Substitutions in a minibinder against plastocyanin

The target was plastocyanin from Sulfitobacter: MPTTFHKAAATFATVTLATSGSAVLAQTHDVMVLDQAFFPAVIYVDAGDTITFTNSSESSRTITAADKSWESEALSQGSSFSYVVDRSSSLVFTSSAGQGDGPYEGTISFDEPPLSE

The starting binder had 94 residues: SKKKKELLKILKIILEIIKALKSLEQLKKFLEQYPPGEEEQRKIYNVLKALENEKEFNEVLDELVKSMGLENDPEIQKMKKKVKKAAKEFIKNQ

The two are predicted to dock like this:
């Protein structure tokens, strides 16, 4: 029984929607947590989507909603944290400061992206 | 200077992204799905769009530095060389 697979599978929650045209499927969005930035720094989502933060920096980091409604555990290098967005989710999140400058921000947007095709 | 501080930050972010990237495919997916929201991000994205080709990347990076008036700053030149080296190594390993 792979415990790691179960954690990853929590983001695999079966989407049982039978799509016929207008149905929206939940998506997963990957975000790199870097020493001084998120990449991407703006994430275009729908409610029910999952954001997976992966700490690509060499410092332990905590990702926190600006309104404090959610917070990751301390993430070592290579560790990931997933958050399911909903309509009440904070639109801004921050990374804890490492050995450098202070925290940085990332943004969640429910709008359509400017270059969406 | 404030421009120098900004450019050093941009160069460091680009360096970290290149070192963390697993593949050009990952980068292309990110750039397509998550358009930049602000001017700092646009500068970063414009440089990263060129990562597929070393000559093009070096030219775009040089132009960014020149556009900010810092092409003769020794510290900027040192950081730019680090970024160019990381890009070369990334492209070689693709």

Every structure and binding outcome here came from computation, and none was measured in an experiment.

Mutant 1. The binder received methionine in place of Ala20, tyrosine in place of Phe30 and leucine in place of Gln41. Ala20 had grazed the target, Phe30 had rested against target Asp30, Met32, Phe39 and Pro40, and Gln41 against target Ala41. The complex was predicted to be less stable. No reliable pose emerged to show why.

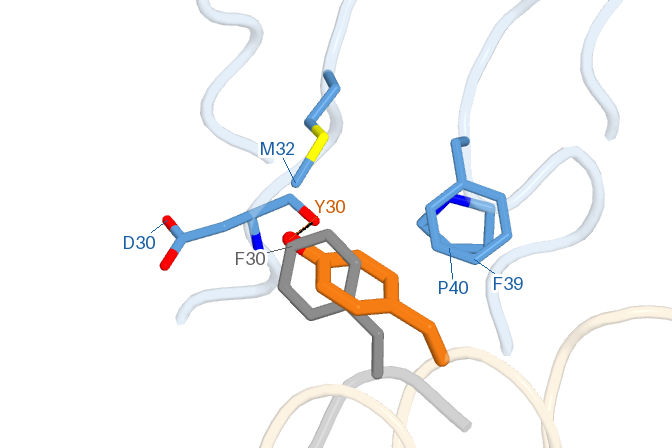
Tyrosine (new, orange) in place of Phe30 (old, gray), with target Asp30, Met32, Phe39 and Pro40 (blue). Dashes in these pictures mark polar contacts in a single prediction; some don't hold up in repeat predictions, and the text doesn't count them.

Mutant 2. Next came glutamine in place of Glu16, tryptophan in place of Phe30 and lysine in place of Leu31. Glu16 had hydrogen-bonded to the backbone of target Asp35, close to its negative charge; Phe30 had covered the patch around target Phe39, and Leu31 had no steady contact. Predicted binding strength grew, making this the running best. Gln16 bonded to both backbone and side chain of target Asp35, while Trp30 covered the patch and bonded to the backbone of target Asp30. Removing a repulsion and adding the indole's hydrogen-bond donor may both have helped.

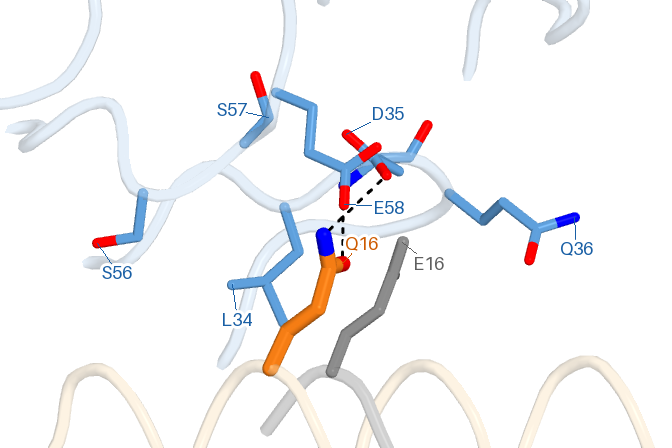
Glutamine in place of Glu16, with target Leu34 and Asp35.

Mutant 3. This one had leucine in place of Gln16, methionine in place of Gln33 and threonine in place of Pro35. Gln16 had held target Asp35, Gln33 had made only glancing contact, and Pro35 had met target Pro113 and Pro114. The binder was expected to bind far more loosely. Its pose was uncertain, though leucine's side chain could not have supplied glutamine's hydrogen bonds.

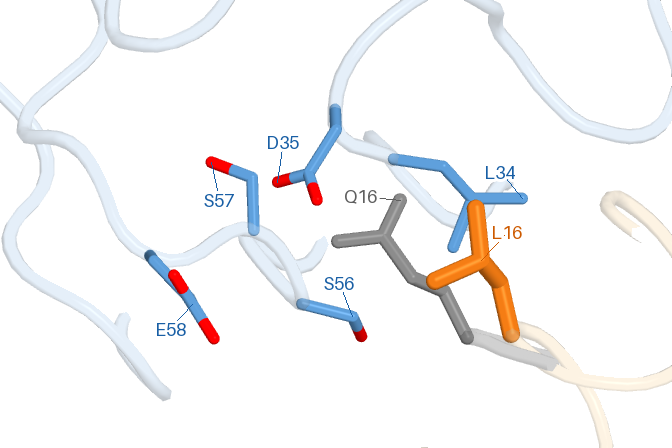
Leucine in place of Gln16, with target Leu34 and Asp35.

Mutant 4. Here we had tyrosine in place of Ile17, which had touched target Met32, Leu34 and Phe39, and tryptophan in place of Gln41, which had touched target Phe39 and Ala41. The computed result was a large loss of binding. Tyr17 missed target Leu34, Trp41 traded target Ala41 for Ala37, and binder Tyr34 left target His29 and Pro40. Perhaps the bulky rings kept the binder from seating closely.

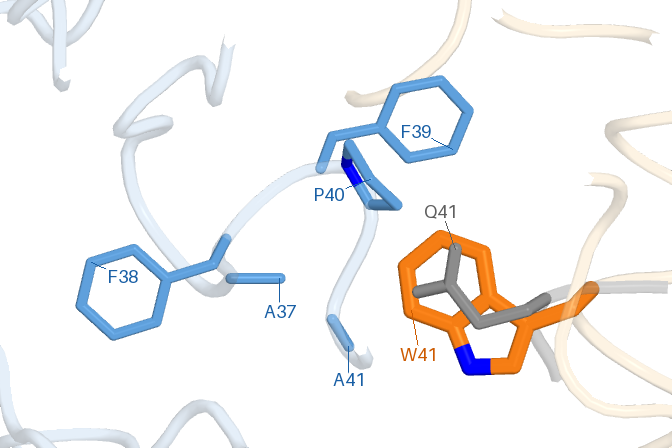
Tryptophan in place of Gln41, with target Ala37, Phe39 and Ala41.

Mutant 5. The substitutions were glutamate in place of Gln26, methionine in place of Gln33 and arginine in place of Tyr34. Both glutamines had only brushed the target, whereas Tyr34 had bonded to its His29 and touched its Pro40 and Ile43. The modelled complex was about as stable as before, so the running best stayed. Arg34 reached target Pro113. New hydrogen bonds from binder Gln41 may have offset the loss of Trp30's hydrogen bond and of the salt bridge from binder Lys12 to target Asp35.

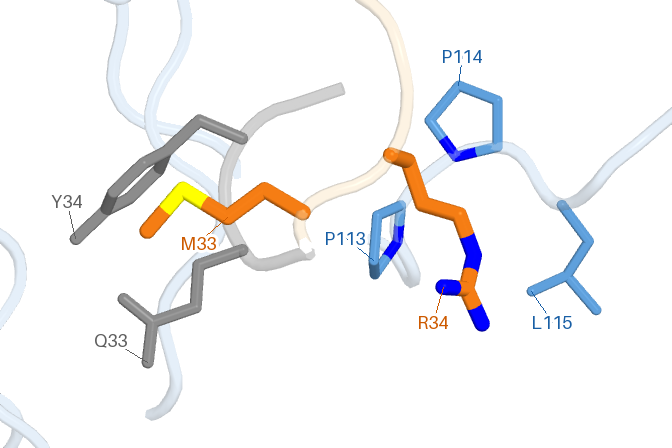
Arginine in place of Tyr34 and methionine in place of Gln33, with target Pro113 and Pro114, the old binder overlaid on the new pose.

Mutant 6. The binder took alanine in place of Ile17, which had lain against target Met32, Leu34 and Phe39, and valine in place of Lys29, which had grazed target Thr28. Predicted binding strength shrank. Ala17 scarcely reached the target, Val29 made no lasting contact, and Trp30 lost its hydrogen bond. Alanine was probably too small to cover that hydrophobic surface.

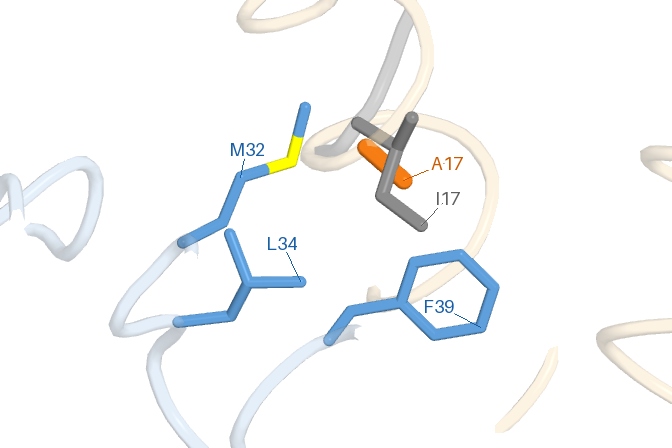
Alanine in place of Ile17, with target Met32, Leu34 and Phe39.

Mutant 7. Then came arginine in place of Lys12, tyrosine in place of Ile17 and alanine in place of Leu48. Lys12 had paired with target Asp35, and the other two had touched target Phe39. The binder was predicted to bind much more loosely. Without a trustworthy pose, disturbed packing around Phe39 was only a guess.

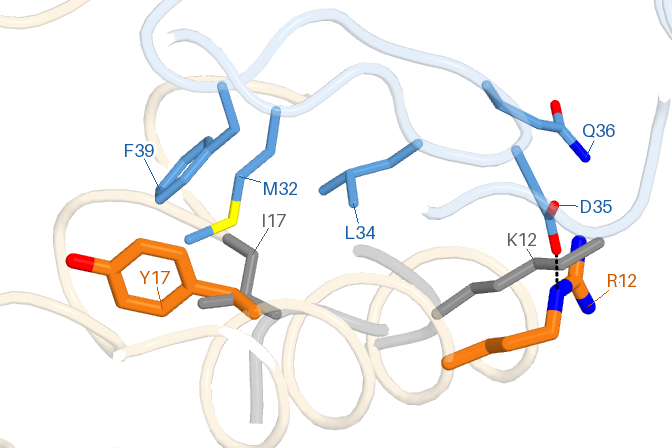
Tyrosine in place of Ile17 and arginine in place of Lys12, with target Leu34, Asp35 and Phe39.

Mutant 8. This carried phenylalanine in place of Leu21, asparagine in place of Tyr34 and alanine in place of Gln41. Leu21 had skimmed target Met32, Tyr34 had bonded to target His29, and Gln41 had touched target Phe39 and Ala41. The prediction was a loss of binding. The pose shifted: Phe21 settled on target Met32 and Asn34 bonded to the backbone of target Asp30, but binder Ile17 left target Leu34, and the new alanine kept only target Phe39. The gains apparently did not cover the losses.

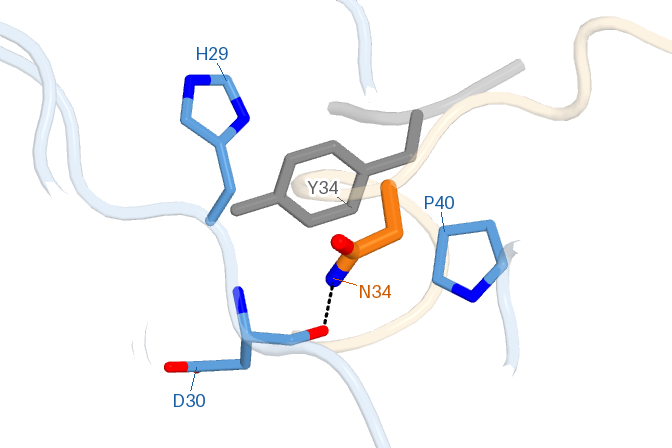
Asparagine in place of Tyr34, with target His29, Asp30 and Pro40, the old binder overlaid on the new pose.

Mutant 9. We then had arginine in place of Lys12, asparagine in place of Gln16 and alanine in place of Lys29. Lys12 and Gln16 had both engaged target Asp35, while Lys29 had grazed target Thr28. The modelled complex was far less stable. Arg12 kept the salt bridge and Ala29 had no steady contact, but Asn16 made neither of glutamine's hydrogen bonds. One carbon shorter, it probably could not position its amide.

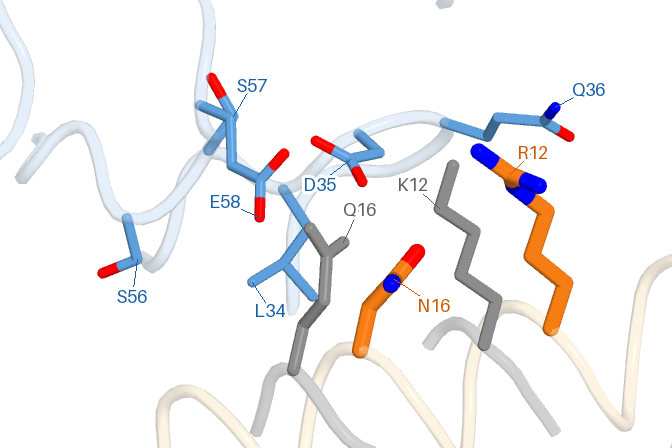
Asparagine in place of Gln16 and arginine in place of Lys12, with target Leu34 and Asp35.

Mutant 10. The binder acquired phenylalanine in place of Tyr34, the partner of target His29, and tyrosine in place of Pro35, which had rested on target Pro113 and Pro114. Computed binding strength grew, and this became the running best. Phe34 lay against target Phe39 and Pro40, while Tyr35 hardly touched the target. Binder Gln41 gained hydrogen bonds to the backbone of target Phe38 and Ala41. Those and the new packing seemingly outweighed losing the His29 bond and Lys12's salt bridge.

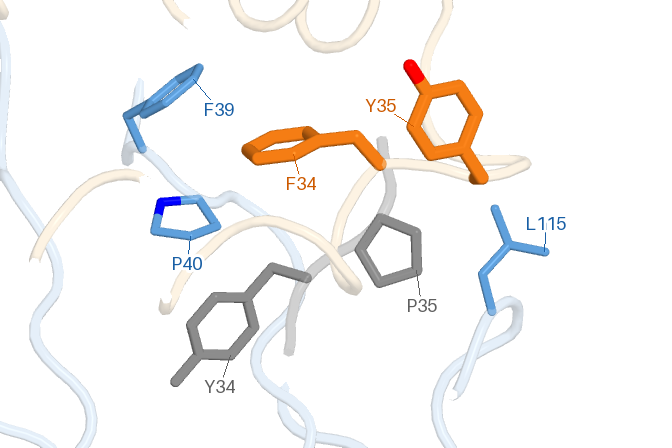
Phenylalanine in place of Tyr34 and tyrosine in place of Pro35, with target Phe39 and Pro40, the old binder overlaid on the new pose.

Mutant 11. Next were arginine in place of Ile13, leucine in place of Gln33 and aspartate in place of Tyr45. Gln33 had rested on target Pro40; the others had brushed target Leu34 and Phe39, respectively. Much looser binding was predicted. Arg13 met target Ala37, Leu33 left target Pro40, and Asp45 had no steady contact. Binder Gln41 also lost both hydrogen bonds, which may have explained part of the drop.

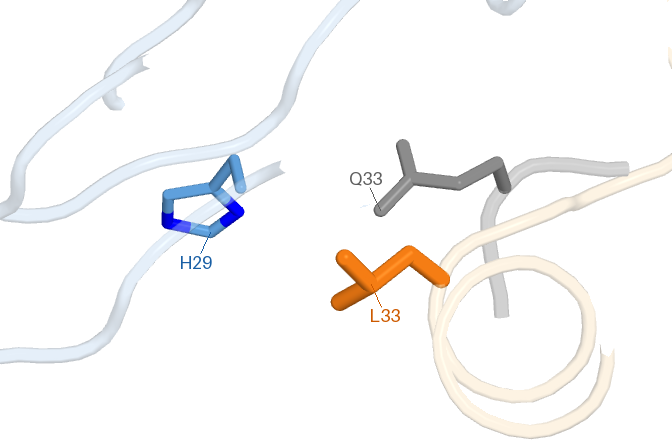
Leucine in place of Gln33, with target His29, the old binder overlaid on the new pose.

Mutant 12. This had leucine in place of Trp30, serine in place of Gln33 and aspartate in place of Gln41. Trp30 and Gln41 had both bonded to the target's backbone and touched its Phe39, and Gln33 had touched its Pro40. The computed result was a loss of binding. Leu30 kept only target Phe39, Ser33 lost contact, and Asp41 barely reached. All three side chains were smaller, and probably too short for their former partners.

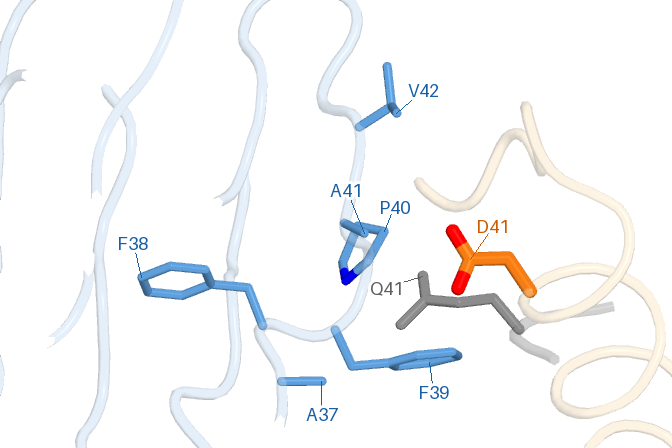
Aspartate in place of Gln41, with target Phe38, Phe39 and Ala41.

Mutant 13. The binder received glutamate in place of Gln33, the neighbour of target Pro40, and aspartate in place of Gln41, which had bonded to target Phe38 and Ala41. The complex was predicted to be far less stable. Both acids only grazed the target, and Trp30 lost its hydrogen bond. A likely reason was that carboxylates, unlike amides, had no hydrogen to offer backbone carbonyls.

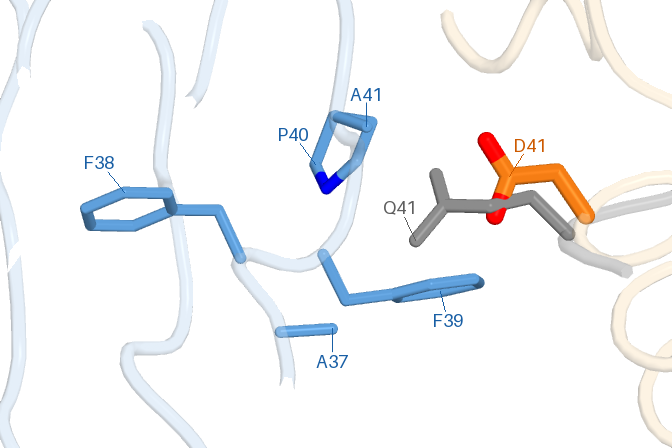
Aspartate in place of Gln41, with target Phe38, Pro40 and Ala41.

Mutant 14. Here we had isoleucine in place of Phe34, leucine in place of Tyr35 and isoleucine in place of Glu38. Phe34 had covered target Phe39 and Pro40, Tyr35 had grazed target Pro114, and Glu38, in a loop, had no steady contact. Predicted binding strength grew, giving a new running best. Ile34 kept both partners, while Leu35 and Ile38 touched only lightly. Binder Pro36 now met target Tyr44 and Pro113, its backbone bonding to the tyrosine, so the gain may have come from a better-seated loop.

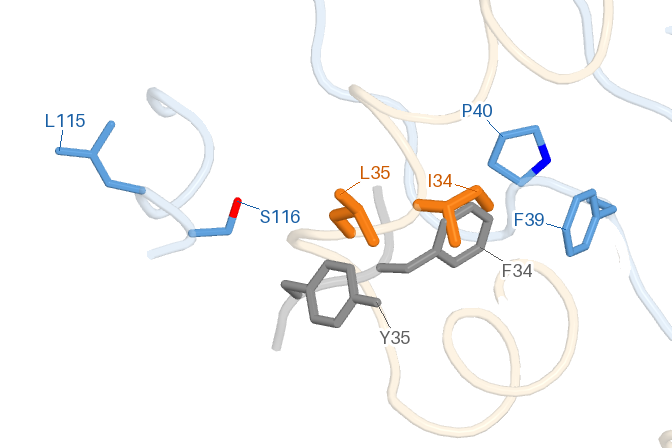
Isoleucine in place of Phe34 and leucine in place of Tyr35, with target Phe39, Pro40 and Ser116.

Mutant 15. The substitutions were isoleucine in place of Leu21 and phenylalanine in place of Leu48. The leucines had only brushed target Met32 and Phe39, respectively. The binder was expected to bind far more loosely. Ile21 pressed against target Met32, but Phe48 found no steady partner, and the pose shifted. That movement probably mattered, since Trp30 lost its hydrogen bond and its contact with target Pro40.

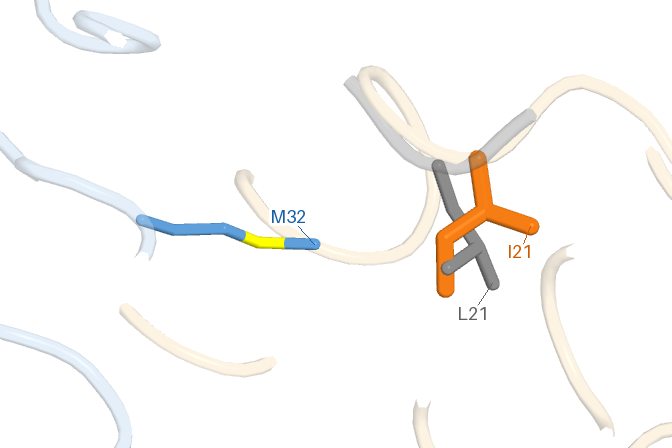
Isoleucine in place of Leu21, with target Met32.

Mutant 16. This carried methionine in place of Gln16, tyrosine in place of Trp30 and tyrosine in place of Gly37. Gln16 had bonded to target Asp35 and Trp30 to target Asp30, while Gly37 had skimmed target Tyr44. The prediction was a large loss of binding. Met16 barely made contact, Tyr30 packed without a hydrogen bond, and Tyr37 met target Pro114. The missing hydrogen bonds, including binder Pro36's, were the likely cost.

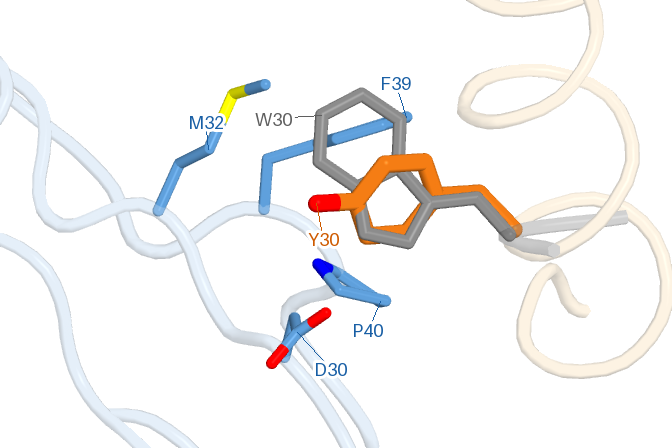
Tyrosine in place of Trp30, with target Asp30, Met32 and Phe39.

Mutant 17. Then came tyrosine in place of Gln16, phenylalanine in place of Gln33 and methionine in place of Ile38. Gln16 had held target Asp35, Gln33 had by now bonded to target His29 and Tyr44, and Ile38 had grazed target Ala41. The modelled complex was much less stable. Tyr16 bonded to target Glu58 instead, Met38 rested on target Ala41, and Phe33 hardly touched. The rings apparently could not replace the glutamines' hydrogen bonds.

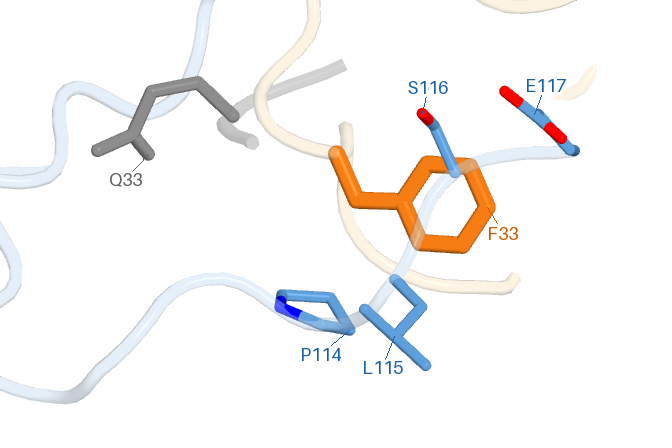
Phenylalanine in place of Gln33, with target Pro114 to Glu117, the old binder overlaid on the new pose.

Mutant 18. The binder took glutamate in place of Gln33, which had bonded to target His29 and Tyr44, and glycine in place of Gln41, which had bonded to target Phe38 and Ala41. Computed binding strength shrank sharply. Glu33 kept only target His29, Gly41 barely reached target Phe39, and binder Pro36 left target Tyr44. Losing both amides probably loosened the loop between them.

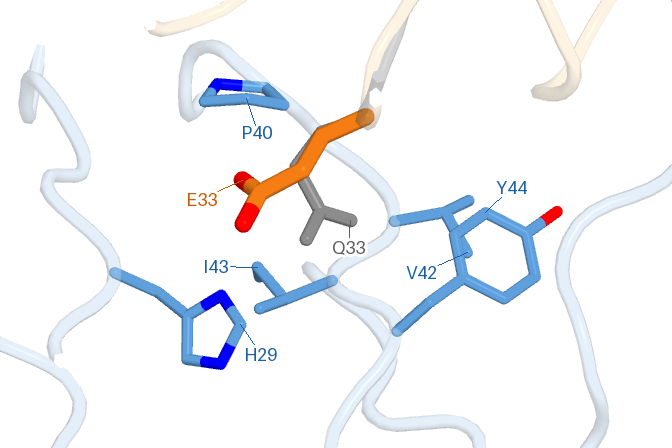
Glutamate in place of Gln33, with target His29, Pro40 and Tyr44.

Mutant 19. This had tyrosine in place of Gln16, the partner of target Leu34 and Asp35, and methionine in place of Ile34, which had covered target Phe39 and Pro40. Far looser binding was predicted. Met34 kept both contacts, but Tyr16 held only target Glu58, and binder Pro36 lost its hydrogen bond. Again, Glu58 seemed a poor exchange for Asp35.

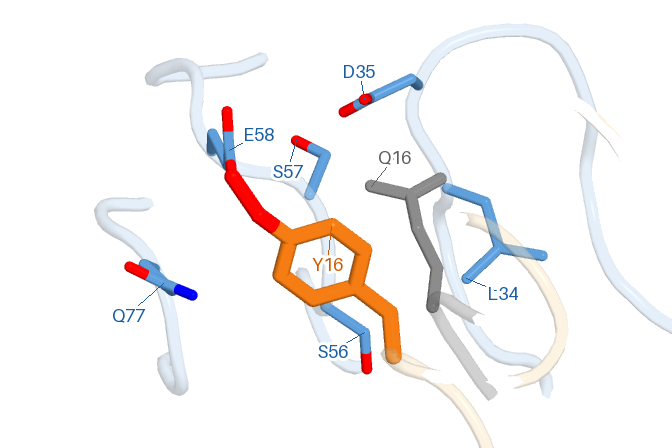
Tyrosine in place of Gln16, with target Leu34, Asp35 and Glu58.

The overall best was mutant 14, built on mutants 2 and 10 and predicted to bind far better than the start: SKKKKELLKILKIILQIIKALKSLEQLKKWKEQILPGIEEQRKIYNVLKALENEKEFNEVLDELVKSMGLENDPEIQKMKKKVKKAAKEFIKNQ

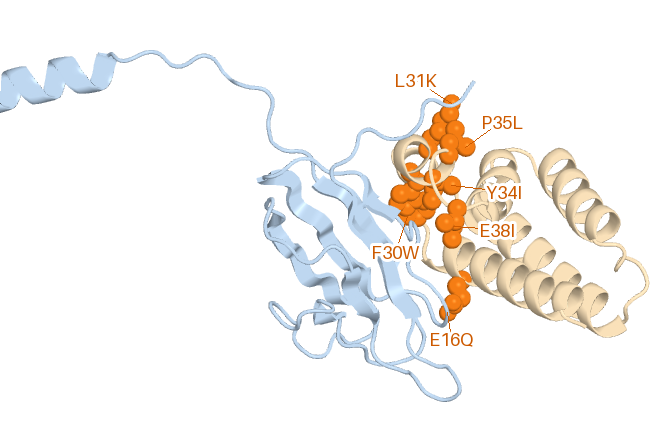
The final complex, with the target pale blue, the binder pale orange and side chains differing from the start as orange spheres.

So what did this target want? Substitutions always came together, so lessons about single positions remained inferences. The predictions favored hydrophobic cover over target Met32, Leu34, Phe39 and Pro40, supplied by binder Ile17, Ala20, Trp30, Ile34 and Ile44. Position 17 seemed to need a medium-sized aliphatic side chain, and position 30 a tryptophan, which both packed and donated a hydrogen bond. Position 34 was more tolerant, with phenylalanine and isoleucine each appearing in improvements.

Around that patch, the predictions favored neutral amides with enough reach: binder Gln16 for target Asp35, Gln33 for target His29 and Tyr44, and Gln41 for the backbone of target Phe38 and Ala41, with binder Pro36 seated on target Tyr44. They argued against acids at those three glutamine positions, against alanine or tyrosine at 17, and against giving up the hydrogen bonds at 16, 30 or 41 for shorter or greasier side chains.